# Mutational analysis of an antibody Fv against Trichuris acyl carrier protein

Target, acyl carrier protein from Trichuris: MPKAGRVFFGHKPPYTMKTVRDRVLLVLQLYDKINPDKLTLSSHFTNDLGLDSLDQVEVIMAMEEEFGFEIPPADGELLMTPGDIVKYVCRKEDVYE

Starting Fv: VH: QVQLVQSGAEVRKPGASTKVSCKASGYTSTTLAIHWVRQAPGQGLEWMGIIVPYWGVTTYAQKLQGRVTMTRDTSTSTVYMELSSLRSEDTAVYYCARGPIYARGDGRYFDYWGQGTLVTVSS VL: QSVLTQPSSVSGTPGQRVTISCSGSSSDMEKYYFNWYQQLPGTAPKLLIYGNNKRPSGVPDRFSGSKSGTSASLAISGLQSEDEADYYCAASSPSSSDVVFGGGTKLTVL

Predicted complex (target, then binder):
Amino acid sequence: MPKAGRVFFGHKPPYTMKTVRDRVLLVLQLYDKINPDKLTLSSHFTNDLGLDSLDQVEVIMAMEEEFGFEIPPADGELLMTPGDIVKYVCRKEDVYE
Amino acid sequence: QVQLVQSGAEVRKPGASTKVSCKASGYTSTTLAIHWVRQAPGQGLEWMGIIVPYWGVTTYAQKLQGRVTMTRDTSTSTVYMELSSLRSEDTAVYYCARGPIYARGDGRYFDYWGQGTLVTVSS
Amino acid sequence: QSVLTQPSSVSGTPGQRVTISCSGSSSDMEKYYFNWYQQLPGTAPKLLIYGNNKRPSGVPDRFSGSKSGTSASLAISGLQSEDEADYYCAASSPSSSDVVFGGGTKLTVL
Repeated sequence: MPKAGRVFFGHKPPYTMKTVRDRVLLVLQLYDKINPDKLTLSSHFTNDLGLDSLDQVEVIMAMEEEFGFEIPPADGELLMTPGDIVKYVCRKEDVYE
Repeated sequence: QVQLVQSGAEVRKPGASTKVSCKASGYTSTTLAIHWVRQAPGQGLEWMGIIVPYWGVTTYAQKLQGRVTMTRDTSTSTVYMELSSLRSEDTAVYYCARGPIYARGDGRYFDYWGQGTLVTVSS
Repeated sequence: QSVLTQPSSVSGTPGQRVTISCSGSSSDMEKYYFNWYQQLPGTAPKLLIYGNNKRPSGVPDRFSGSKSGTSASLAISGLQSEDEADYYCAASSPSSSDVVFGGGTKLTVL
């Protein structure tokens, strides 16, 4: 059973890998420090996008708000690219396309 | 009720280090951060940096990079600010202050402040 | 480097309205959030205004903040003798970790 905050009713579609990916990238595109021209699923937050450790915490917190679940620091420390976040969210939401 | 209680005043010689503590009580949250702000005698406020205790991450003012280190002890709800290679111009009252991690929306502001710790650097 | 400029001092008499300005040095500061602090002699600063114009609980409504472009203003109406203090503006960017303080303004109540 999904958690109470994640229940979908009626004809609303569940997440797909594409919708998770699109939402992750949209959140990141709106972050002022990220150059959208450098933003890909494989772009490294530190090495390619220039984010420091505080920026990365803020990115993780933005993802928690977007998807409605908590990401503990032990998990968040392993999320180095947008692709890593997509995989993490898909695993949490049981999305396996 | 939130309280930030700092360690007592210190006197240091030039070239030494100082380490000031800030213990939070009454209220804690995973979305809160501790900032350090200093004030030299008769001068204005200067932001030194931020630590997010839940995540253990820090960012320092560029002017102080390389001389300041912020750490935490989660078992005691305490954060520390250490400033090395002290000079006379580092004589100041050092404040810890609480604020939100999230910069979006209302920005970074400090809604609770410690009482301040005077650090005097003299030979 | 962003700089916030405040007048070094302002004065007023009880009952008057005074304003304290805070001028930002760069156009990027149009996106910044401003906040204001009161520092009574010998005490830690106290938050008066955050998010440009919001008052925390316990701050009287005679304190108000506003922002125009890269500049902010603190207004104090119904001036009282206990308002004599130092006042600091501060600003932060949504895209930077840094917080910048103005140089402070000494308010004297005559």

The site centers on a target helix that mixes hydrophobic L54, V57, I60 and M61 with polar S53 and acidic D55, E58 and E64. It is flanked by loop residues Y31, D32, K33, D52, E70, I71 and P72, and by helical P73. Antibody residues are marked HC (heavy chain) or LC (light chain), and unmarked residues belong to the target. Numbering is sequential along each chain.

Initially, CDR-H2 lies across the hydrophobic patch, CDR-H1 and CDR-H3 meet M61, CDR-H3 also engages E58, and CDR-L3 rests against D32 and K33. Each step mutates the baseline, the best design so far. All structures and binding effects are computed, and only experiments could confirm them.

## 1. HC V57->Q

The HC V57->Q variant is dropped, as it is predicted to bind far worse. In CDR-H2, the valine sits against S53, L54 and target V57. The variant has no reliable pose, but a long, polar glutamine plausibly fits this largely nonpolar spot poorly.

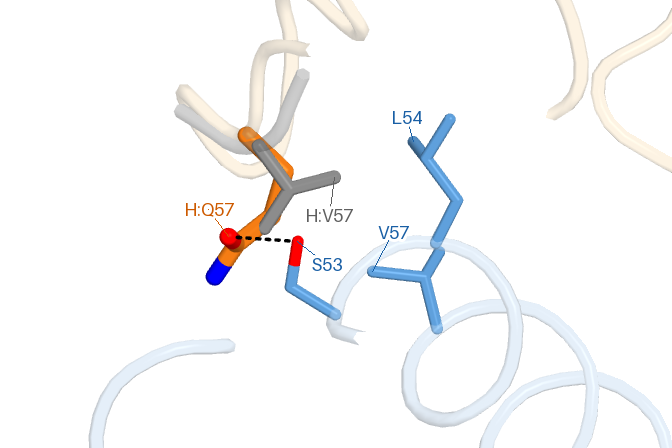
HC V57->Q beside target S53, L54 and V57, with the old side chain gray, the new one orange and target residues blue. Here and below, any dashes link polar atoms that lie close in one sampled model; only those that persist from model to model count as bonds in the text.

## 2. HC R108->H

For HC R108->H in CDR-H3, the predicted effect on binding is unfavorable. Arginine forms a salt bridge with E58, whereas histidine holds no lasting contact, probably because it is shorter and mostly uncharged. HC Y102 also loses its hydrogen bond to the M61 backbone.

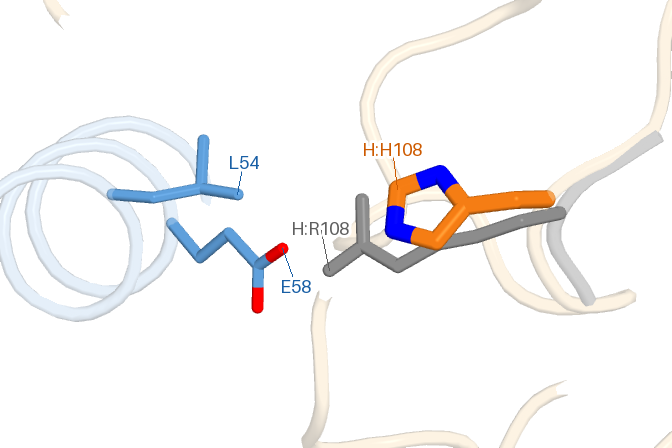
HC R108->H with target L54 and E58.

## 3. HC I50->V, HC Y54->F

Once HC I50->V and HC Y54->F enter CDR-H2, the Fv is expected to bind far more loosely. In the baseline, HC I50 contacts L54, while HC Y54 rests on P73 and hydrogen-bonds to E70. The mutations shorten one side chain and remove the other's hydroxyl. No dependable complex emerges, and their contributions cannot be separated.

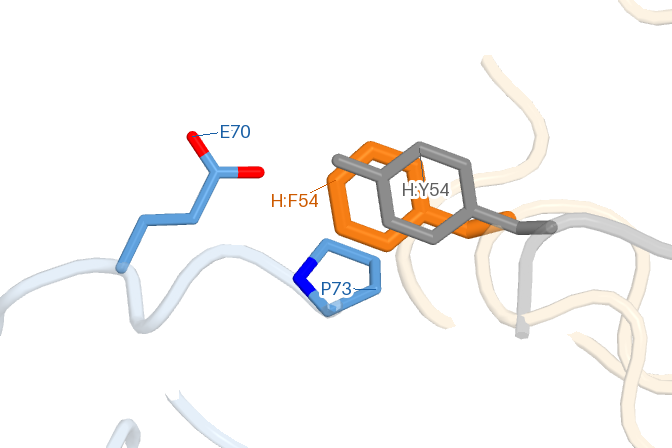
HC Y54->F with target E70 and P73.

## 4. HC T31->I

The HC T31->I variant is set aside, with weaker computed binding. This CDR-H1 position lies against M61 as either threonine or isoleucine, so the contacts do not explain the decline.

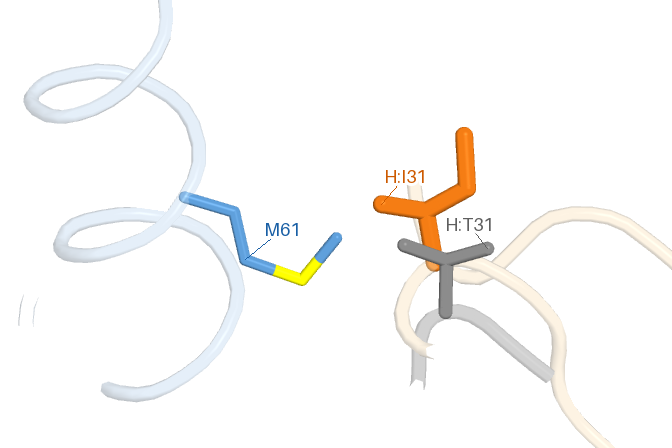
HC T31->I with target M61.

## 5. HC W55->F

The modelled effect of HC W55->F on binding is strongly unfavorable. This CDR-H2 tryptophan spans target V57, I60, P73 and G76, and the variant cannot be placed with confidence. A single ring is probably too small to cover the same hydrophobic surface.

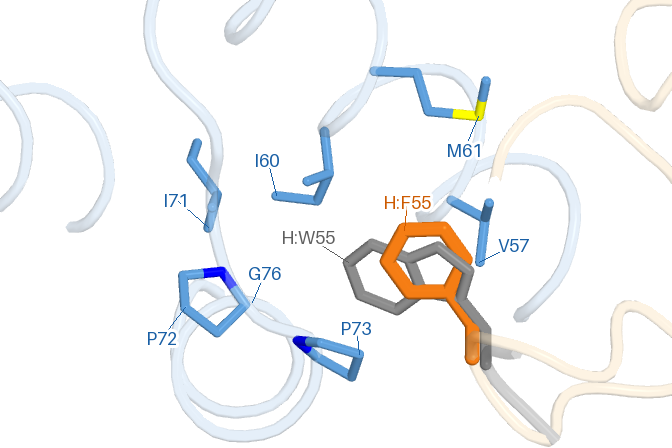
HC W55->F among target V57, I60, M61, I71, P72, P73 and G76.

## 6. HC T31->I, HC V57->L, HC Y102->F

With HC T31->I, HC V57->L and HC Y102->F in place, predicted binding is much looser, and the pose is uncertain. Leucine may crowd S53, L54 and target V57, while phenylalanine lacks the hydroxyl with which HC Y102 likely bonds to the M61 and A62 backbone. Only HC T31->I, beside M61, has been shown to be unfavorable alone.

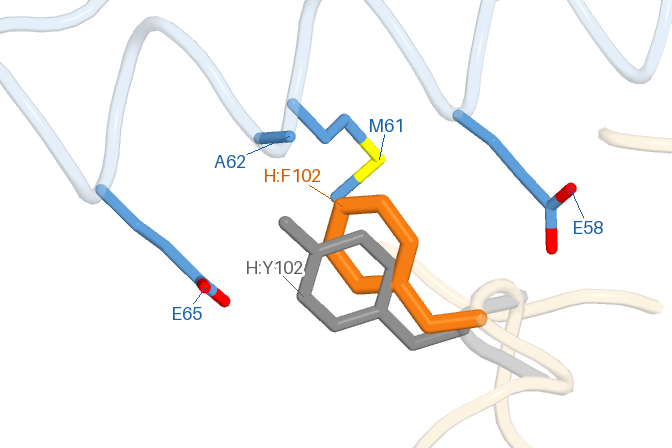
HC Y102->F with target E58, M61, A62 and E65.

## 7. HC T31->I, HC T59->L

The variant pairing HC T31->I with HC T59->L is discarded, as its computed binding is far worse. HC T59 in CDR-H2 only grazes D52 and L54, and the variant finds no convincing pose. The decline exceeds that of HC T31->I alone, suggesting that leucine adds a penalty in this combination.

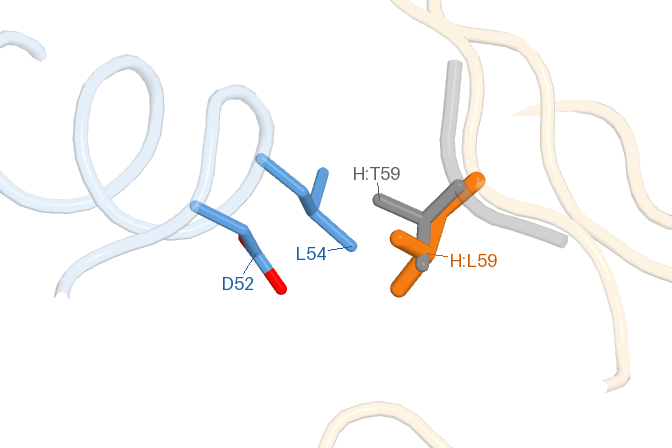
HC T59->L with target D52 and L54.

## 8. LC S97->Y

For LC S97->Y in CDR-L3, the expected effect on binding is highly unfavorable. The serine brushes D52, L54 and D55. There may be no room for an aromatic ring, although no trustworthy pose is available to check this.

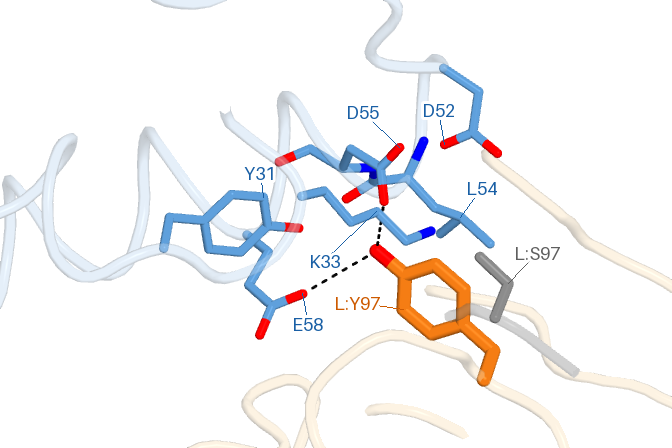
LC S97->Y near target Y31, K33, D52, L54, D55 and E58.

## 9. HC I50->W, HC W55->L, LC S95->N

Once it carries HC I50->W, HC W55->L and LC S95->N, the Fv is predicted to bind far more weakly, with no well-defined pose. The mutations add bulk beside L54, shrink the side chain covering the hydrophobic patch, and alter the contact with D32 and K33. Losing HC W55 could suffice, given step 5, but is not isolated here.

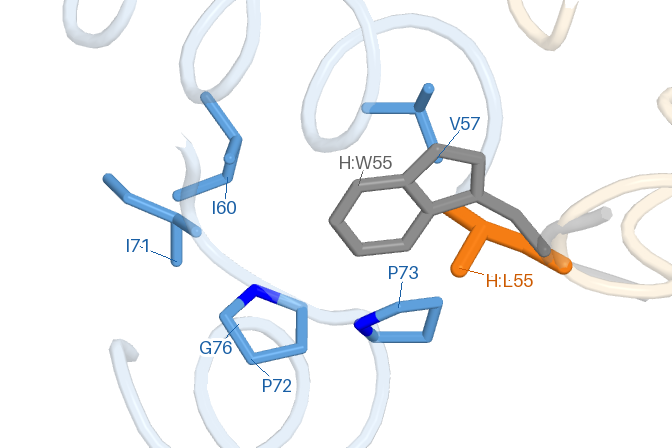
HC W55->L, with the variant laid onto the earlier design's pose, among target V57, I60, I71, P72, P73 and G76.

## 10. HC L32->E

The HC L32->E variant is predicted to bind better and is kept as the baseline. Neither leucine nor glutamate at this CDR-H1 position steadily touches the target. The contacts leave the gain unexplained, though an effect on loop shape is possible.

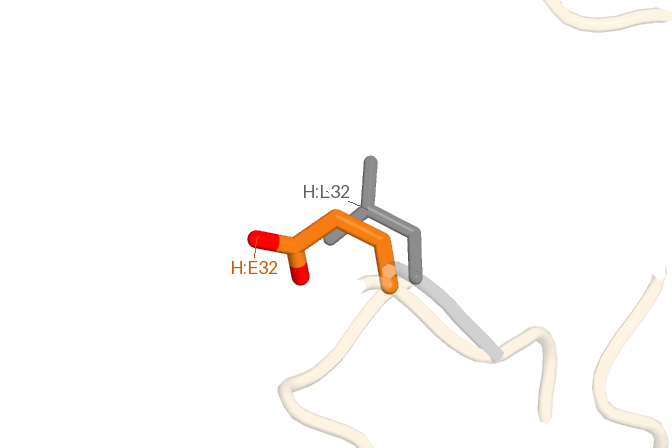
HC L32->E, with no target residue close enough to be drawn.

## 11. HC Y102->H, HC R104->H, LC P94->V

The combined effect of HC Y102->H, HC R104->H and LC P94->V on modelled binding is unfavorable. HC Y102 now lies against E58, M61 and A62, and histidine gives up A62. Also in CDR-H3, HC R104->H removes a glancing contact with L30 and Y31, while the CDR-L3 valine meets D32 as proline does. Reduced CDR-H3 reach is one possible cause.

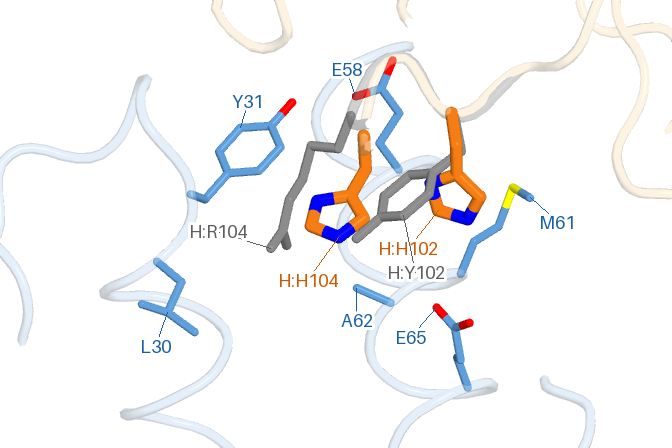
HC Y102->H and HC R104->H with target L30, Y31, E58, M61, A62 and E65.

## 12. HC Y54->I, HC R108->F, LC P94->G

With HC Y54->I, HC R108->F and LC P94->G introduced, the Fv is expected to bind much more loosely. Isoleucine still meets P73, but phenylalanine trades the E58 salt bridge for a faint touch. Glycine only skims Y31, D32 and E58, where proline sits against D32. HC I101 gains contact with E58. The lost charge pair echoes step 2 and probably contributes.

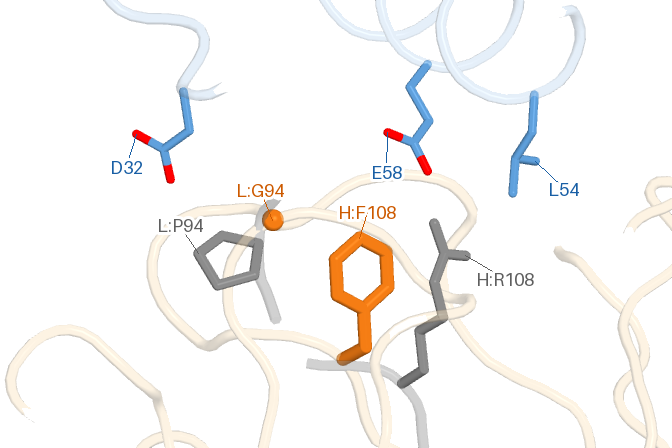
LC P94->G and HC R108->F with target D32, L54 and E58.

## 13. HC T30->R, HC A103->P, LC M29->L

The variant with HC T30->R, HC A103->P and LC M29->L has better computed binding, and all three mutations join the baseline. Where threonine makes no stable contact, the CDR-H1 arginine forms salt bridges with E64 and E70 and lies along E70. The CDR-H3 proline loses alanine's slight touch on E58, and LC position 29 stays off the target. HC W55 gains P72, while HC R108 comes near the like-charged K33. The new salt bridges are the likeliest benefit, although no variant isolates them.

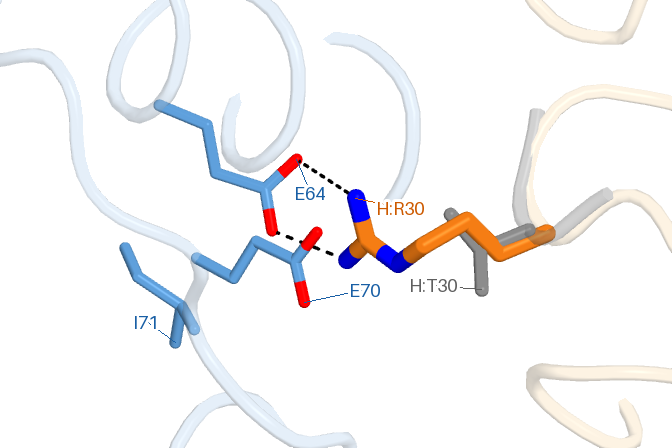
HC T30->R with target E64, E70 and I71.

## 14. HC Y54->W, HC Y102->W

For HC Y54->W with HC Y102->W, the predicted effect on binding is adverse. The first tryptophan retains P73, and the second keeps M61 and A62 but exchanges E58 for E65. HC W55 loses P72. The larger rings may displace the loops rather than improve their fit.

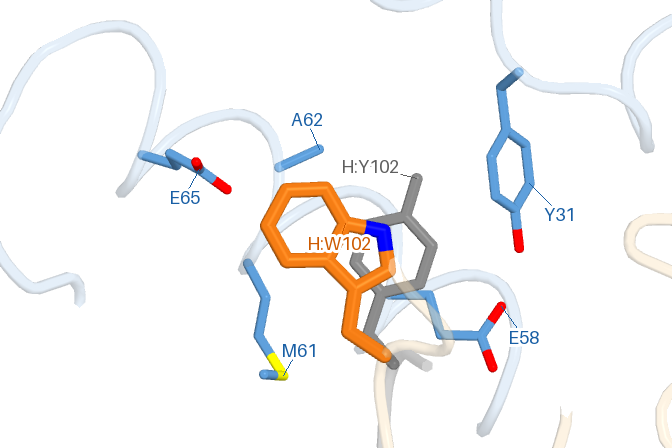
HC Y102->W with target Y31, E58, M61, A62 and E65.

## 15. HC Y54->F

Once HC Y54->F is made alone, the Fv is modelled to bind more loosely. Both rings rest on P73, and HC R30 even gains a hydrogen bond to the I71 backbone. The hydroxyl appears useful, but the contacts do not show why, since this baseline lacks the original bond between HC Y54 and E70.

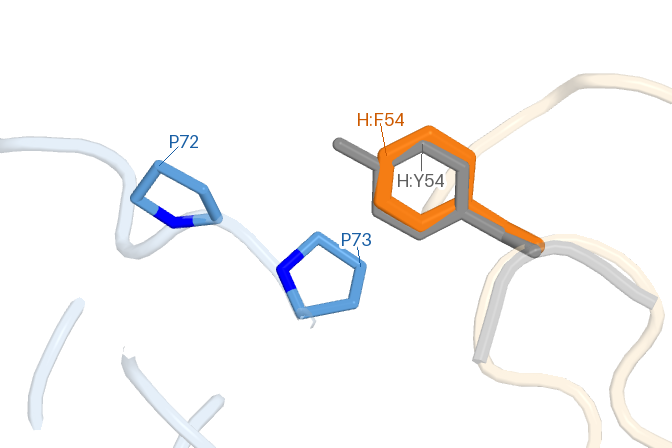
HC Y54->F with target P72 and P73.

## 16. HC Y109->G, LC F34->W

The variant combining HC Y109->G and LC F34->W is predicted to bind better and becomes the baseline. Neither position, in CDR-H3 and CDR-L1 respectively, holds a target contact before or after. Elsewhere, HC W55 gains M61 and E64 and releases P72, HC I101 moves from M61 to L54, and HC I50 leaves L54. This suggests an indirect reseating of the loops by either mutation or both.

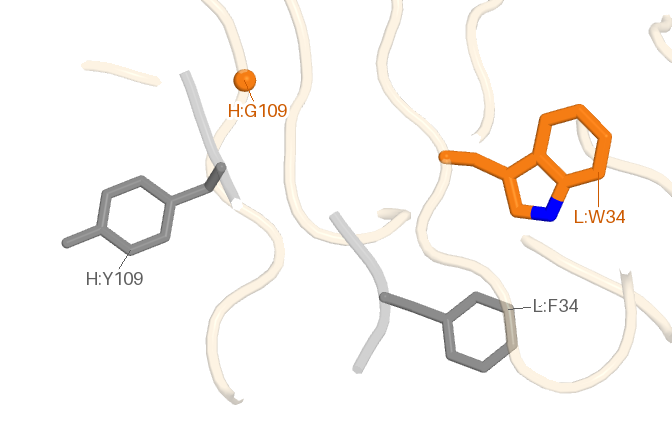
HC Y109->G and LC F34->W, with no target residue near enough to be drawn.

## 17. HC R30->I, HC V57->T, HC T58->G

The computed effect of HC R30->I, HC V57->T and HC T58->G on binding is severely unfavorable. Isoleucine forfeits the E64 and E70 salt bridges and merely brushes M61 and E64. The new threonine hydrogen-bonds to S53 but loses target V57, and glycine lacks the backbone hydrogen bond that HC T58 makes to S53. HC W55 shifts from M61 and E64 back to P72. Lost charge pairing and altered CDR-H2 seating may both matter.

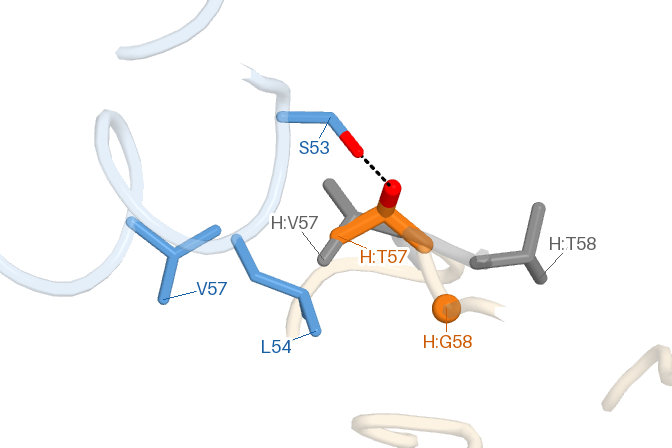
HC V57->T and HC T58->G with target S53, L54 and V57.

## Final design and preferences of the site

The best design comes from step 16 and carries HC T30->R, HC L32->E, HC A103->P, HC Y109->G, LC M29->L and LC F34->W. It is predicted to bind far better than the starting Fv, with a confidently modelled interface.

Final Fv: VH: QVQLVQSGAEVRKPGASTKVSCKASGYTSRTEAIHWVRQAPGQGLEWMGIIVPYWGVTTYAQKLQGRVTMTRDTSTSTVYMELSSLRSEDTAVYYCARGPIYPRGDGRGFDYWGQGTLVTVSS VL: QSVLTQPSSVSGTPGQRVTISCSGSSSDLEKYYWNWYQQLPGTAPKLLIYGNNKRPSGVPDRFSGSKSGTSASLAISGLQSEDEADYYCAASSPSSSDVVFGGGTKLTVL

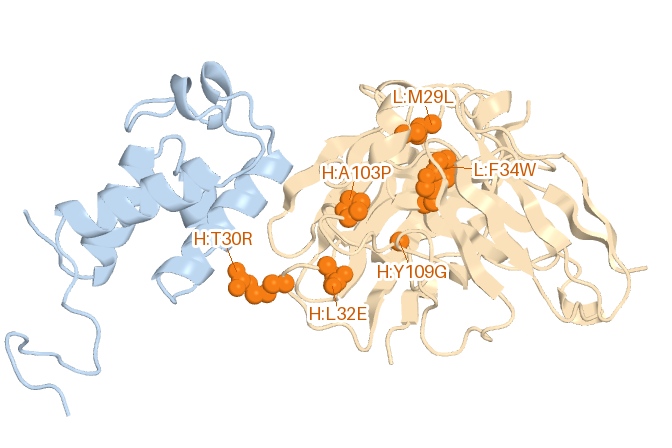
The final complex, with the target pale blue, the Fv pale orange and side chains that differ from the start as orange spheres.

The predictions favor a hydrophobic center, with the broad ring of HC W55 over target V57, I60, M61, E64 and P73. Around it they favor tyrosine at HC 54 on P73, a compact valine at HC 57 against S53 and target V57, and threonine at HC 31 on M61. HC T59 and HC I101 cover L54, while the backbones of HC T58 and LC S95 hydrogen-bond to S53 and K33, respectively.

At the acidic edges, the models favor arginine. HC R30 pairs with E64 and E70, and HC R104 with D32 and E58, the latter initially the partner of HC R108. HC Y102 also ends in a new position, where it hydrogen-bonds to K33 and D55 and lies against L54 and E58.

The predictions argue against shrinking HC W55, replacing the contacting tyrosines, removing salt-bridging arginines, or enlarging HC T31, HC V57, HC T59 or LC S97, although several of these changes are tested only in combination. Every retained mutation falls at a position that previously had little or no target contact, so the models favor preserving the central side chains and varying their surroundings.